Designing a minibinder against a DsbD N-terminal domain protein

The target, a thiol:disulfide interchange protein DsbD N-terminal domain-containing protein from an Alphaproteobacteria bacterium: MRRMSRALCCIAALSAAGSWAAGAEPDRQNIIIDNVVVELSATPEGVTACVDAVHGTKLSGPYGVAITALSGPDAWQEKLPKTVAVEEDYFALPLRIELKRRAGATAGGRLQFEVGACQPEGMCVPVELAVDIATLAPTAKQVPCKG

The starting design, a 94-residue minibinder: MRFELIAEDPELGLRYYSAMREYISPEGERKTAPLVAVRAVDGKRPFQLVLIGDRIVIFSPSGPRTIPNPGLGPEADLEALLRAAAEYARRLRR

Structure prediction before any mutation:
């Protein structure tokens, strides 16, 4: 009498699909212009900007960080344009800025950031960058500014 | 950004520099444009001017100040910027 044996290999599938998706940074946009770094992330309630600088560049405190709404200025709880400034010669970096949307406002929009970027030798220049926050997907939680 | 010395006025203690700046336009395009910087080199009343497009930023010990330059547009070329810089820096030195 011959026994019929057929082994069916049923392995509980571990989904590997998450590993390739883990390589994408969710919802951040890094912009580097003339040693000024702006990292943007979005939440359902608004936008967080982390403003920093590299290669010995400093940001003038009295010049500040100026923020202008290039589209939809009424979408924000803050009155734009707005300047975040300090009396010290330079900001302590990174600088965290939060902008909250009004309830019911359309997602997206364009902002302009302007800073006074100072060389180590002391010559300062304005640095301007416009960003379109429509390319940011909202996250469930805030992410701290990286240093 | 690399500053290049392009002119001097030793009688007034001024040095003129140029550089190419990069920016992201309101339309989202990465662009380049010239700027002119002026440094007052004598020690009693130091200042820096930076001319970019249609505005002038003044950096001084009393703090930064921005004024319009209505004779120039956002894409003003280097010669136009230098001419405006010389006119304005001379007024500040007087």
């Amino acid at each position: 009498m011959r026994r019929m044996s057929r082994a069916l290999c049923c392995i509980a599938a571990l989904s590997a699909a998450g590993s390739w998706a883990a390589g994408a940074e969710p919802d951040r946009q890094n912009i580097i212009i003339d040693n000024v770094v702006v990292e943007l992330s979005a939440t359902p309630e608004g936008v967080t900007a982390c403003v920093d600088a590299v290669h010995g560049t400093k940001l003038s405190g009295p010049y500040g960080v100026a923020i202008t709404a290039l589209s939809g200025p009424d979408a924000w709880q803050e009155k734009l344009p707005k300047t975040v400034a300090v009396e010290e010669d330079y900001f302590a970096l990174p600088l965290r800025i939060e902008l909250k949307r009004r309830a019911g406002a359309t997602a997206g929009g364009r902002l302009q950031f302007e800073v006074g970027a100072c060389q180590p030798e002391g010559m300062c220049v304005p640095v301007e960058l416009a960003v379109d926050i429509a390319t940011l997907a909202p996250t469930a939680k805030q992410v701290p500014c990286k240093g | 950004m690399r500053f290049e010395l392009i002119a001097e006025d030793p009688e007034l203690g001024l040095r003129y520099y140029s550089a190419m700046r990069e920016y992201i336009s309101p339309e989202g395009e990465r662009k380049t444009a010239p700027l002119v910087a002026v440094r007052a080199v004598d020690g009693k009343r130091p200042f820096q001017l930076v001319l970019i497009g249609d505005r002038i930023v003044i950096f001084s010990p009393s703090g930064p100040r921005t004024i319009p330059n209505p004779g120039l547009g956002p894409e003003a070329d280097l010669e136009a910027l230098l001419r405006a810089a010389a006119e304005y820096a001379r007024r500040l030195r007087r």

The site centered on the target's strand residues Gly122 to Pro126 and Glu128 to Ala130, with Ile33, Glu114 and the loop residue Tyr63 nearby. It offered nonpolar side chains, acidic groups and backbone available for hydrogen bonding. All structures and outcomes here were computed, and none was checked by experiment.

Each candidate made changes to the binder and was compared with the template, the best design up to that point.

Phe3Glu/Thr66Val ranked far worse than the starting design. The binder's Phe3, in a loop, had rested against target Gln119, Met123 and Val125, while strand residue Thr66 only grazed target Tyr63. The candidate had no reliable predicted placement. A charge on that largely nonpolar patch was the likelier problem, although the changes were not separated.

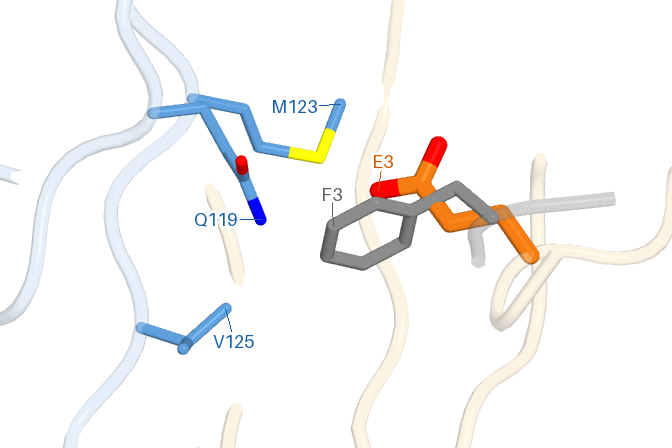
Phe3Glu laid onto the earlier design's pose near target Gln119, Met123 and Val125, with the old side chain gray, the new one orange and target residues blue. These views use one predicted model apiece and draw its polar contacts as dashes; the description keeps to bonds found in a majority of the models.

Gln48Leu/Arg55Leu was predicted to bind much more weakly. On neighboring binder strands, Gln48 had hydrogen-bonded to the backbone of target Gly122 and Cys124, and Arg55 had formed salt bridges with target Glu114 and Glu128. Leucine's side chain can do neither, so either loss might explain why no convincing complex emerged.

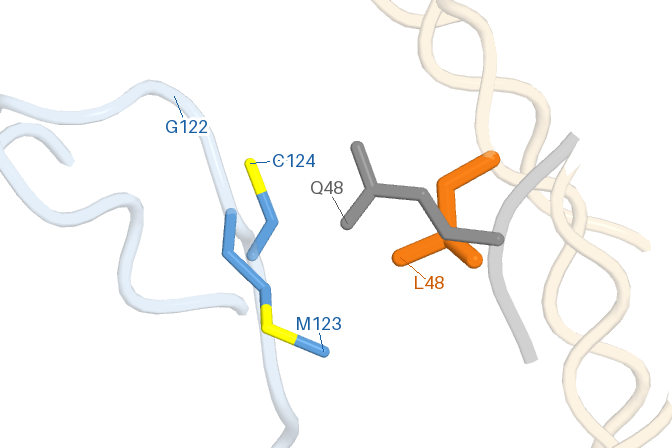
Gln48Leu with target Gly122, Met123 and Cys124.

Leu49Ile/Asn69Leu ranked better and became the template. Neither strand position 49 nor loop position 69 touched the target consistently, before or after. Elsewhere, the binder's Gln48 gained packing against target Cys124, and its Phe59 against target Gly116 and Val125, while its Pro64 left target Pro62. The benefit may have come indirectly, through how the binder's sheet sat.

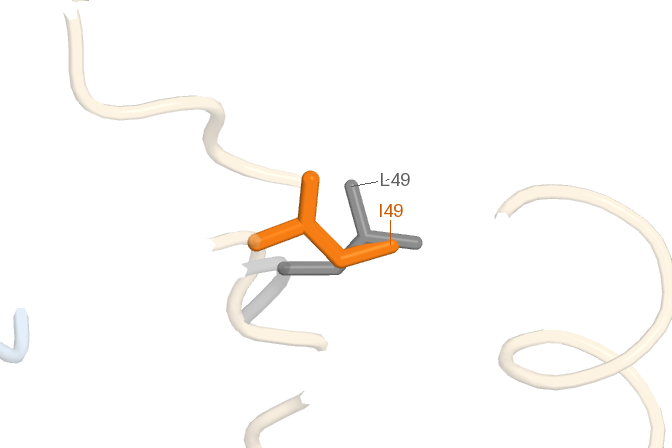
Leu49Ile, with no target residue close enough to draw.

Val50Met/Phe59Ile was expected to be a much weaker binder. Both positions lay in strands. Met50 kept valine's contacts with target Val125 and Pro126 and added Met123. Phe59, however, had spanned target Tyr63, Gly116, Cys124, Val125 and Pro126, and isoleucine reached only Cys124. Losing the broad ring probably hurt, though the longer methionine may also have disturbed the fit.

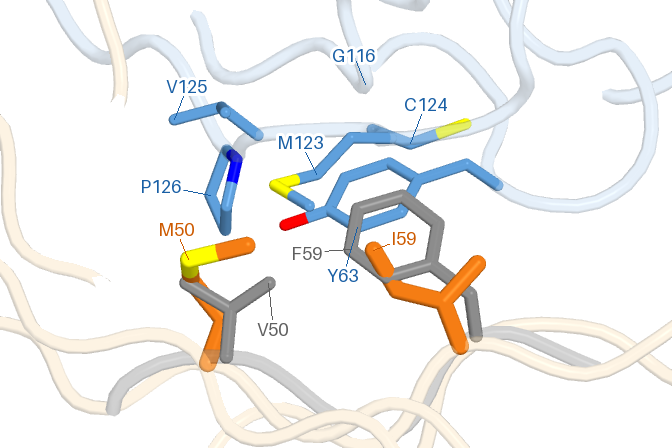
Phe59Ile and Val50Met with target Tyr63, Gly116 and Met123 to Pro126.

With Leu35Thr/Ile52Phe, the design ranked far worse. Leu35, on a binder strand, had leaned on target Val125, a contact that the smaller, polar threonine lost. On the adjacent strand, Phe52 kept isoleucine's contact with target Pro126 and also met Glu128. Less cover for the valine, or a bulky ring beside an acid, could have been responsible.

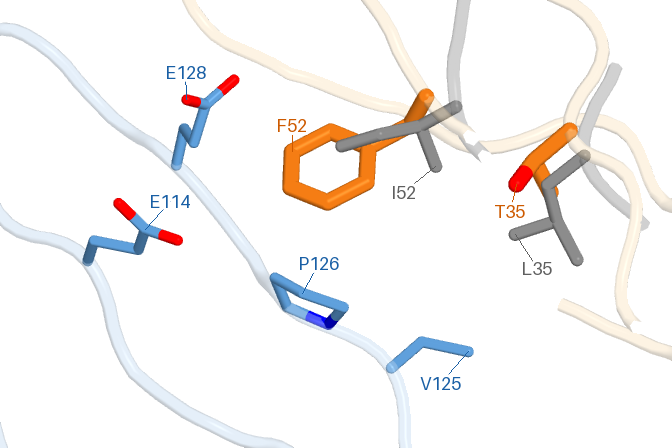
Ile52Phe and Leu35Thr with target Glu114, Val125, Pro126 and Glu128.

Phe3Ser/Arg30Ile was predicted to bind far more weakly. Serine merely brushed target Met123, leaving the ring's patch uncovered, and strand position 30 lost its faint contact with target Ile31 to Ile33. The binder's Ile24 also lost its backbone hydrogen bond to target Ala130, suggesting that the disturbance spread along the interface.

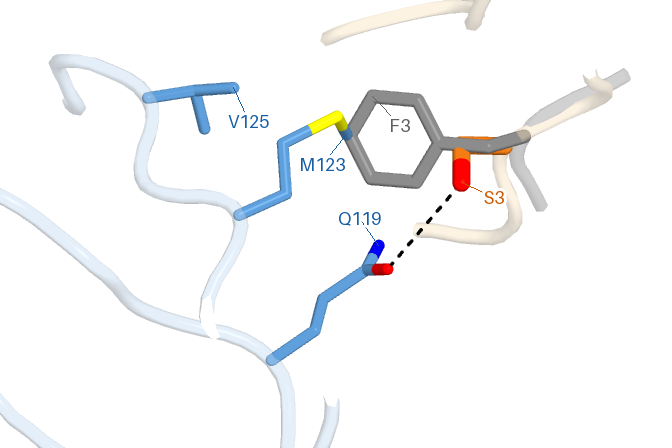
Phe3Ser with target Gln119, Met123 and Val125.

Phe3Tyr/Phe59Trp ranked about level with the template, which was kept. Tyr3 held on to target Met123 but not Gln119 or Val125. Trp59 retained target Tyr63 and Cys124, gave up Gly116, Val125 and Pro126, and gained Ser60 and a hydrogen bond to the Cys124 backbone. That bond, which tryptophan's ring NH can donate, may have offset the lost packing.

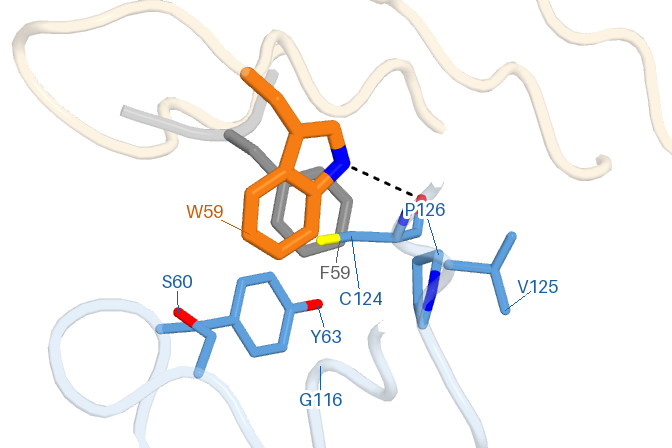
Phe59Trp with target Ser60, Tyr63, Gly116 and Cys124 to Pro126.

Pro26Ile/Arg55Phe ranked much worse. In its binder loop, Ile26 preserved proline's backbone hydrogen bond to target Arg110 and added contact with Leu70. Phe55 only skimmed target Glu114, Pro126 and Glu128, and the salt bridges were gone. An uncharged ring seemed a poor partner for those acids, although removing proline may also have loosened the loop.

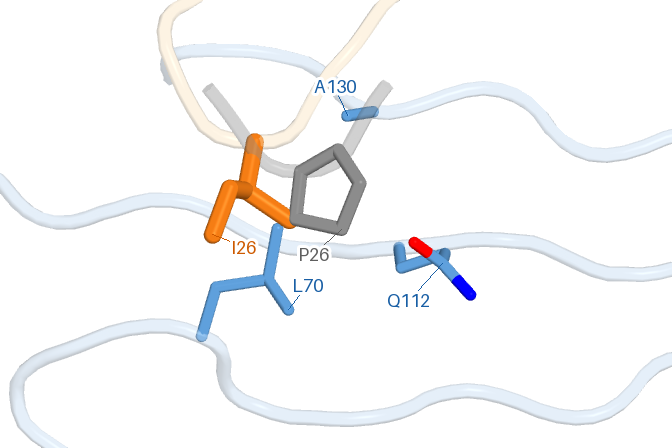
Pro26Ile with target Leu70, Gln112 and Ala130.

A far weaker binder was expected from Phe3Gln/Leu35Lys. The binder's Phe3 and Leu35 had both covered target Val125, and with the replacements no dependable pose was found. Polar and charged groups pay to shed their water, and this nonpolar surface probably offered little in return.

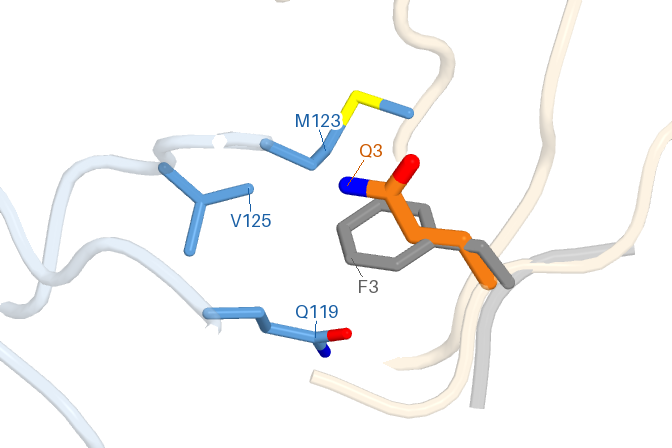
Phe3Gln laid onto the earlier design's pose near target Gln119, Met123 and Val125.

Arg39Met/Phe59Tyr ranked worse. Strand residue Met39 lay against target Met123, as arginine had. Tyr59 kept target Tyr63 and Cys124 but lost Gly116, Val125 and Pro126, without the hydrogen bond that tryptophan had made. The binder's Met1 and Phe3 also lost their contacts with target Gln119. The hydroxyl may have displaced the ring, but a cost from Arg39Met could not be excluded.

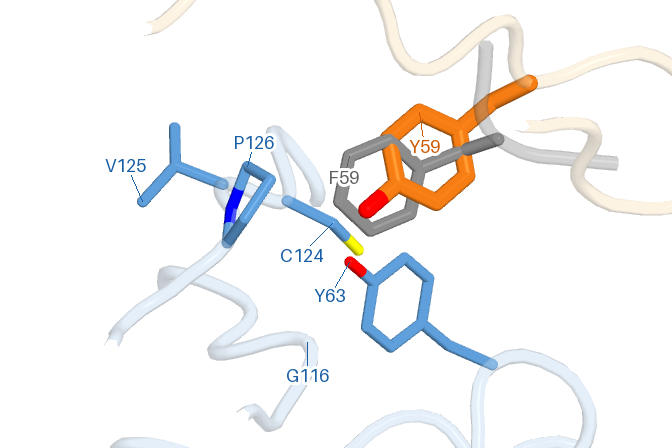
Phe59Tyr with target Tyr63, Gly116 and Cys124 to Pro126.

For Glu22Phe/Arg55Met, much weaker binding was predicted. The binder's strand residue Glu22 had touched target Ile33 and made a backbone hydrogen bond to Asp34, despite their like charges. Phenylalanine removed that repulsion, yet the candidate had no trustworthy docked position. Methionine has roughly arginine's reach without its charge, again pointing to the salt bridges with target Glu114 and Glu128.

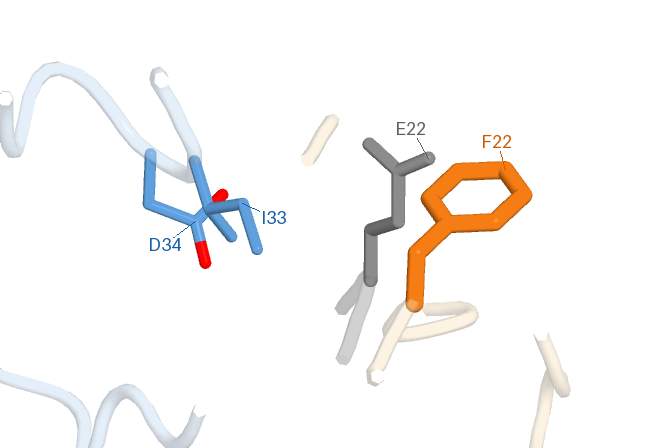
Glu22Phe with target Ile33 and Asp34.

Phe3Tyr/Arg30Lys left the ranking essentially unchanged, and the template stayed. Tyr3 again packed only against target Met123, while Lys30 settled against target Ile33, which arginine had just grazed. A ring on Met123 appeared sufficient at position 3, even without the contacts to Gln119 and Val125.

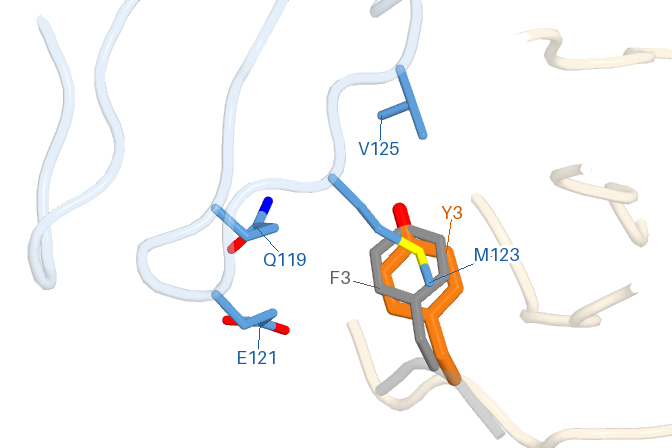
Phe3Tyr with target Gln119, Glu121, Met123 and Val125.

Phe3Ala/Arg30Ile was expected to be a far weaker binder. Alanine scarcely reached target Met123, Ile30 made no lasting contact, and the binder's Arg21 lost its salt bridge to target Glu128. Since alanine is nonpolar, size seemed to matter at position 3. Both the alanine and serine candidates also carried Arg30Ile, however, so that change could share the blame.

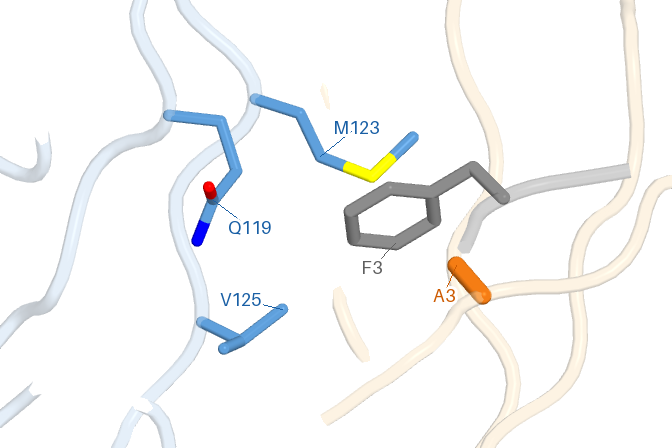
Phe3Ala with target Gln119, Met123 and Val125.

Tyr23Phe/Pro61Tyr ranked worse. The binder's strand residue Tyr23 had lightly touched target Ile33 and Glu128, and its loop residue Pro61 had grazed target Pro62. Neither replacement kept a steady contact, and the binder's Gln48 stopped packing against target Cys124. These small losses did not clearly explain the outcome, and the proline may have helped shape its loop.

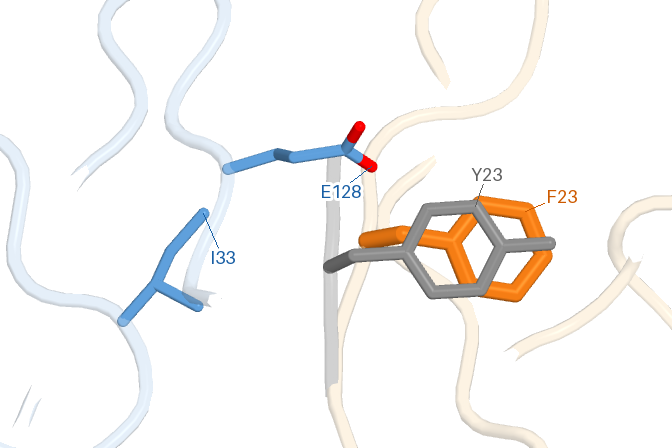
Tyr23Phe with target Ile33 and Glu128.

Ser25Asp/Ala86Arg was predicted to bind more tightly and became the template. Asp25, on a binder strand, only brushed target Ala130, as serine had, and helix position 86 remained without steady contact. The binder's Glu22 gained packing against target Asp34, but the contacts offered little explanation for the improvement.

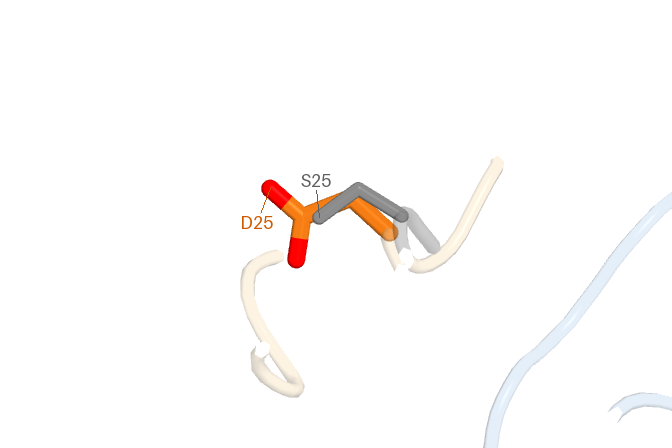
Ser25Asp, with no target residue close enough to draw.

That candidate was the best overall. It carried Leu49Ile/Asn69Leu and Ser25Asp/Ala86Arg, ranked far better than the start, and had a confidently predicted interface.

Its sequence: MRFELIAEDPELGLRYYSAMREYIDPEGERKTAPLVAVRAVDGKRPFQIVLIGDRIVIFSPSGPRTIPLPGLGPEADLEALLRAAREYARRLRR

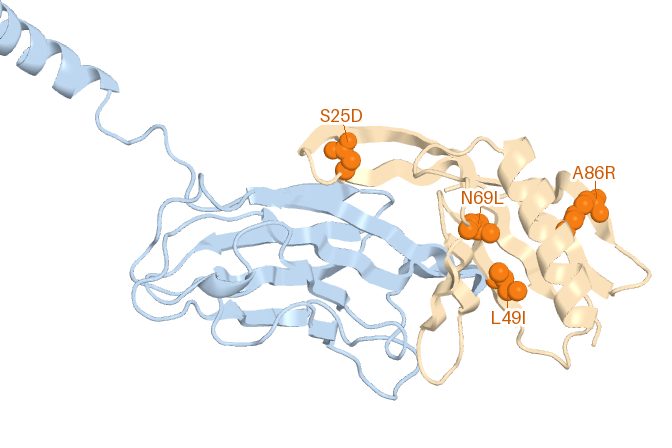
The whole final complex, with the target pale blue, the binder pale orange and the side chains that differ from the start as orange spheres.

The predictions favored a nonpolar core with polar anchors around it, though paired changes left each position's role an inference. Binder position 3 appeared to need an aromatic ring, phenylalanine or tyrosine, against target Met123. Position 59 suited phenylalanine, or tryptophan with its hydrogen bond, beside target Tyr63 and Cys124. The favored designs kept the aliphatic Leu35, Val50 and Ile52 over target Val125 and Pro126. They also kept Gln48 bonded to the target's Cys124 backbone, Arg55 paired with target Glu114 and Glu128, Arg21 with target Glu128, and Ile24 joined backbone to backbone with target Glu128 and Ala130.

The predictions argued against small or non-aromatic polar residues at binder position 3, polar ones at 35, isoleucine or tyrosine at 59, extra bulk at 50 and 52, and uncharged replacements for Arg55. The favorable changes left these contact residues intact and lay at positions that touched the target little or not at all.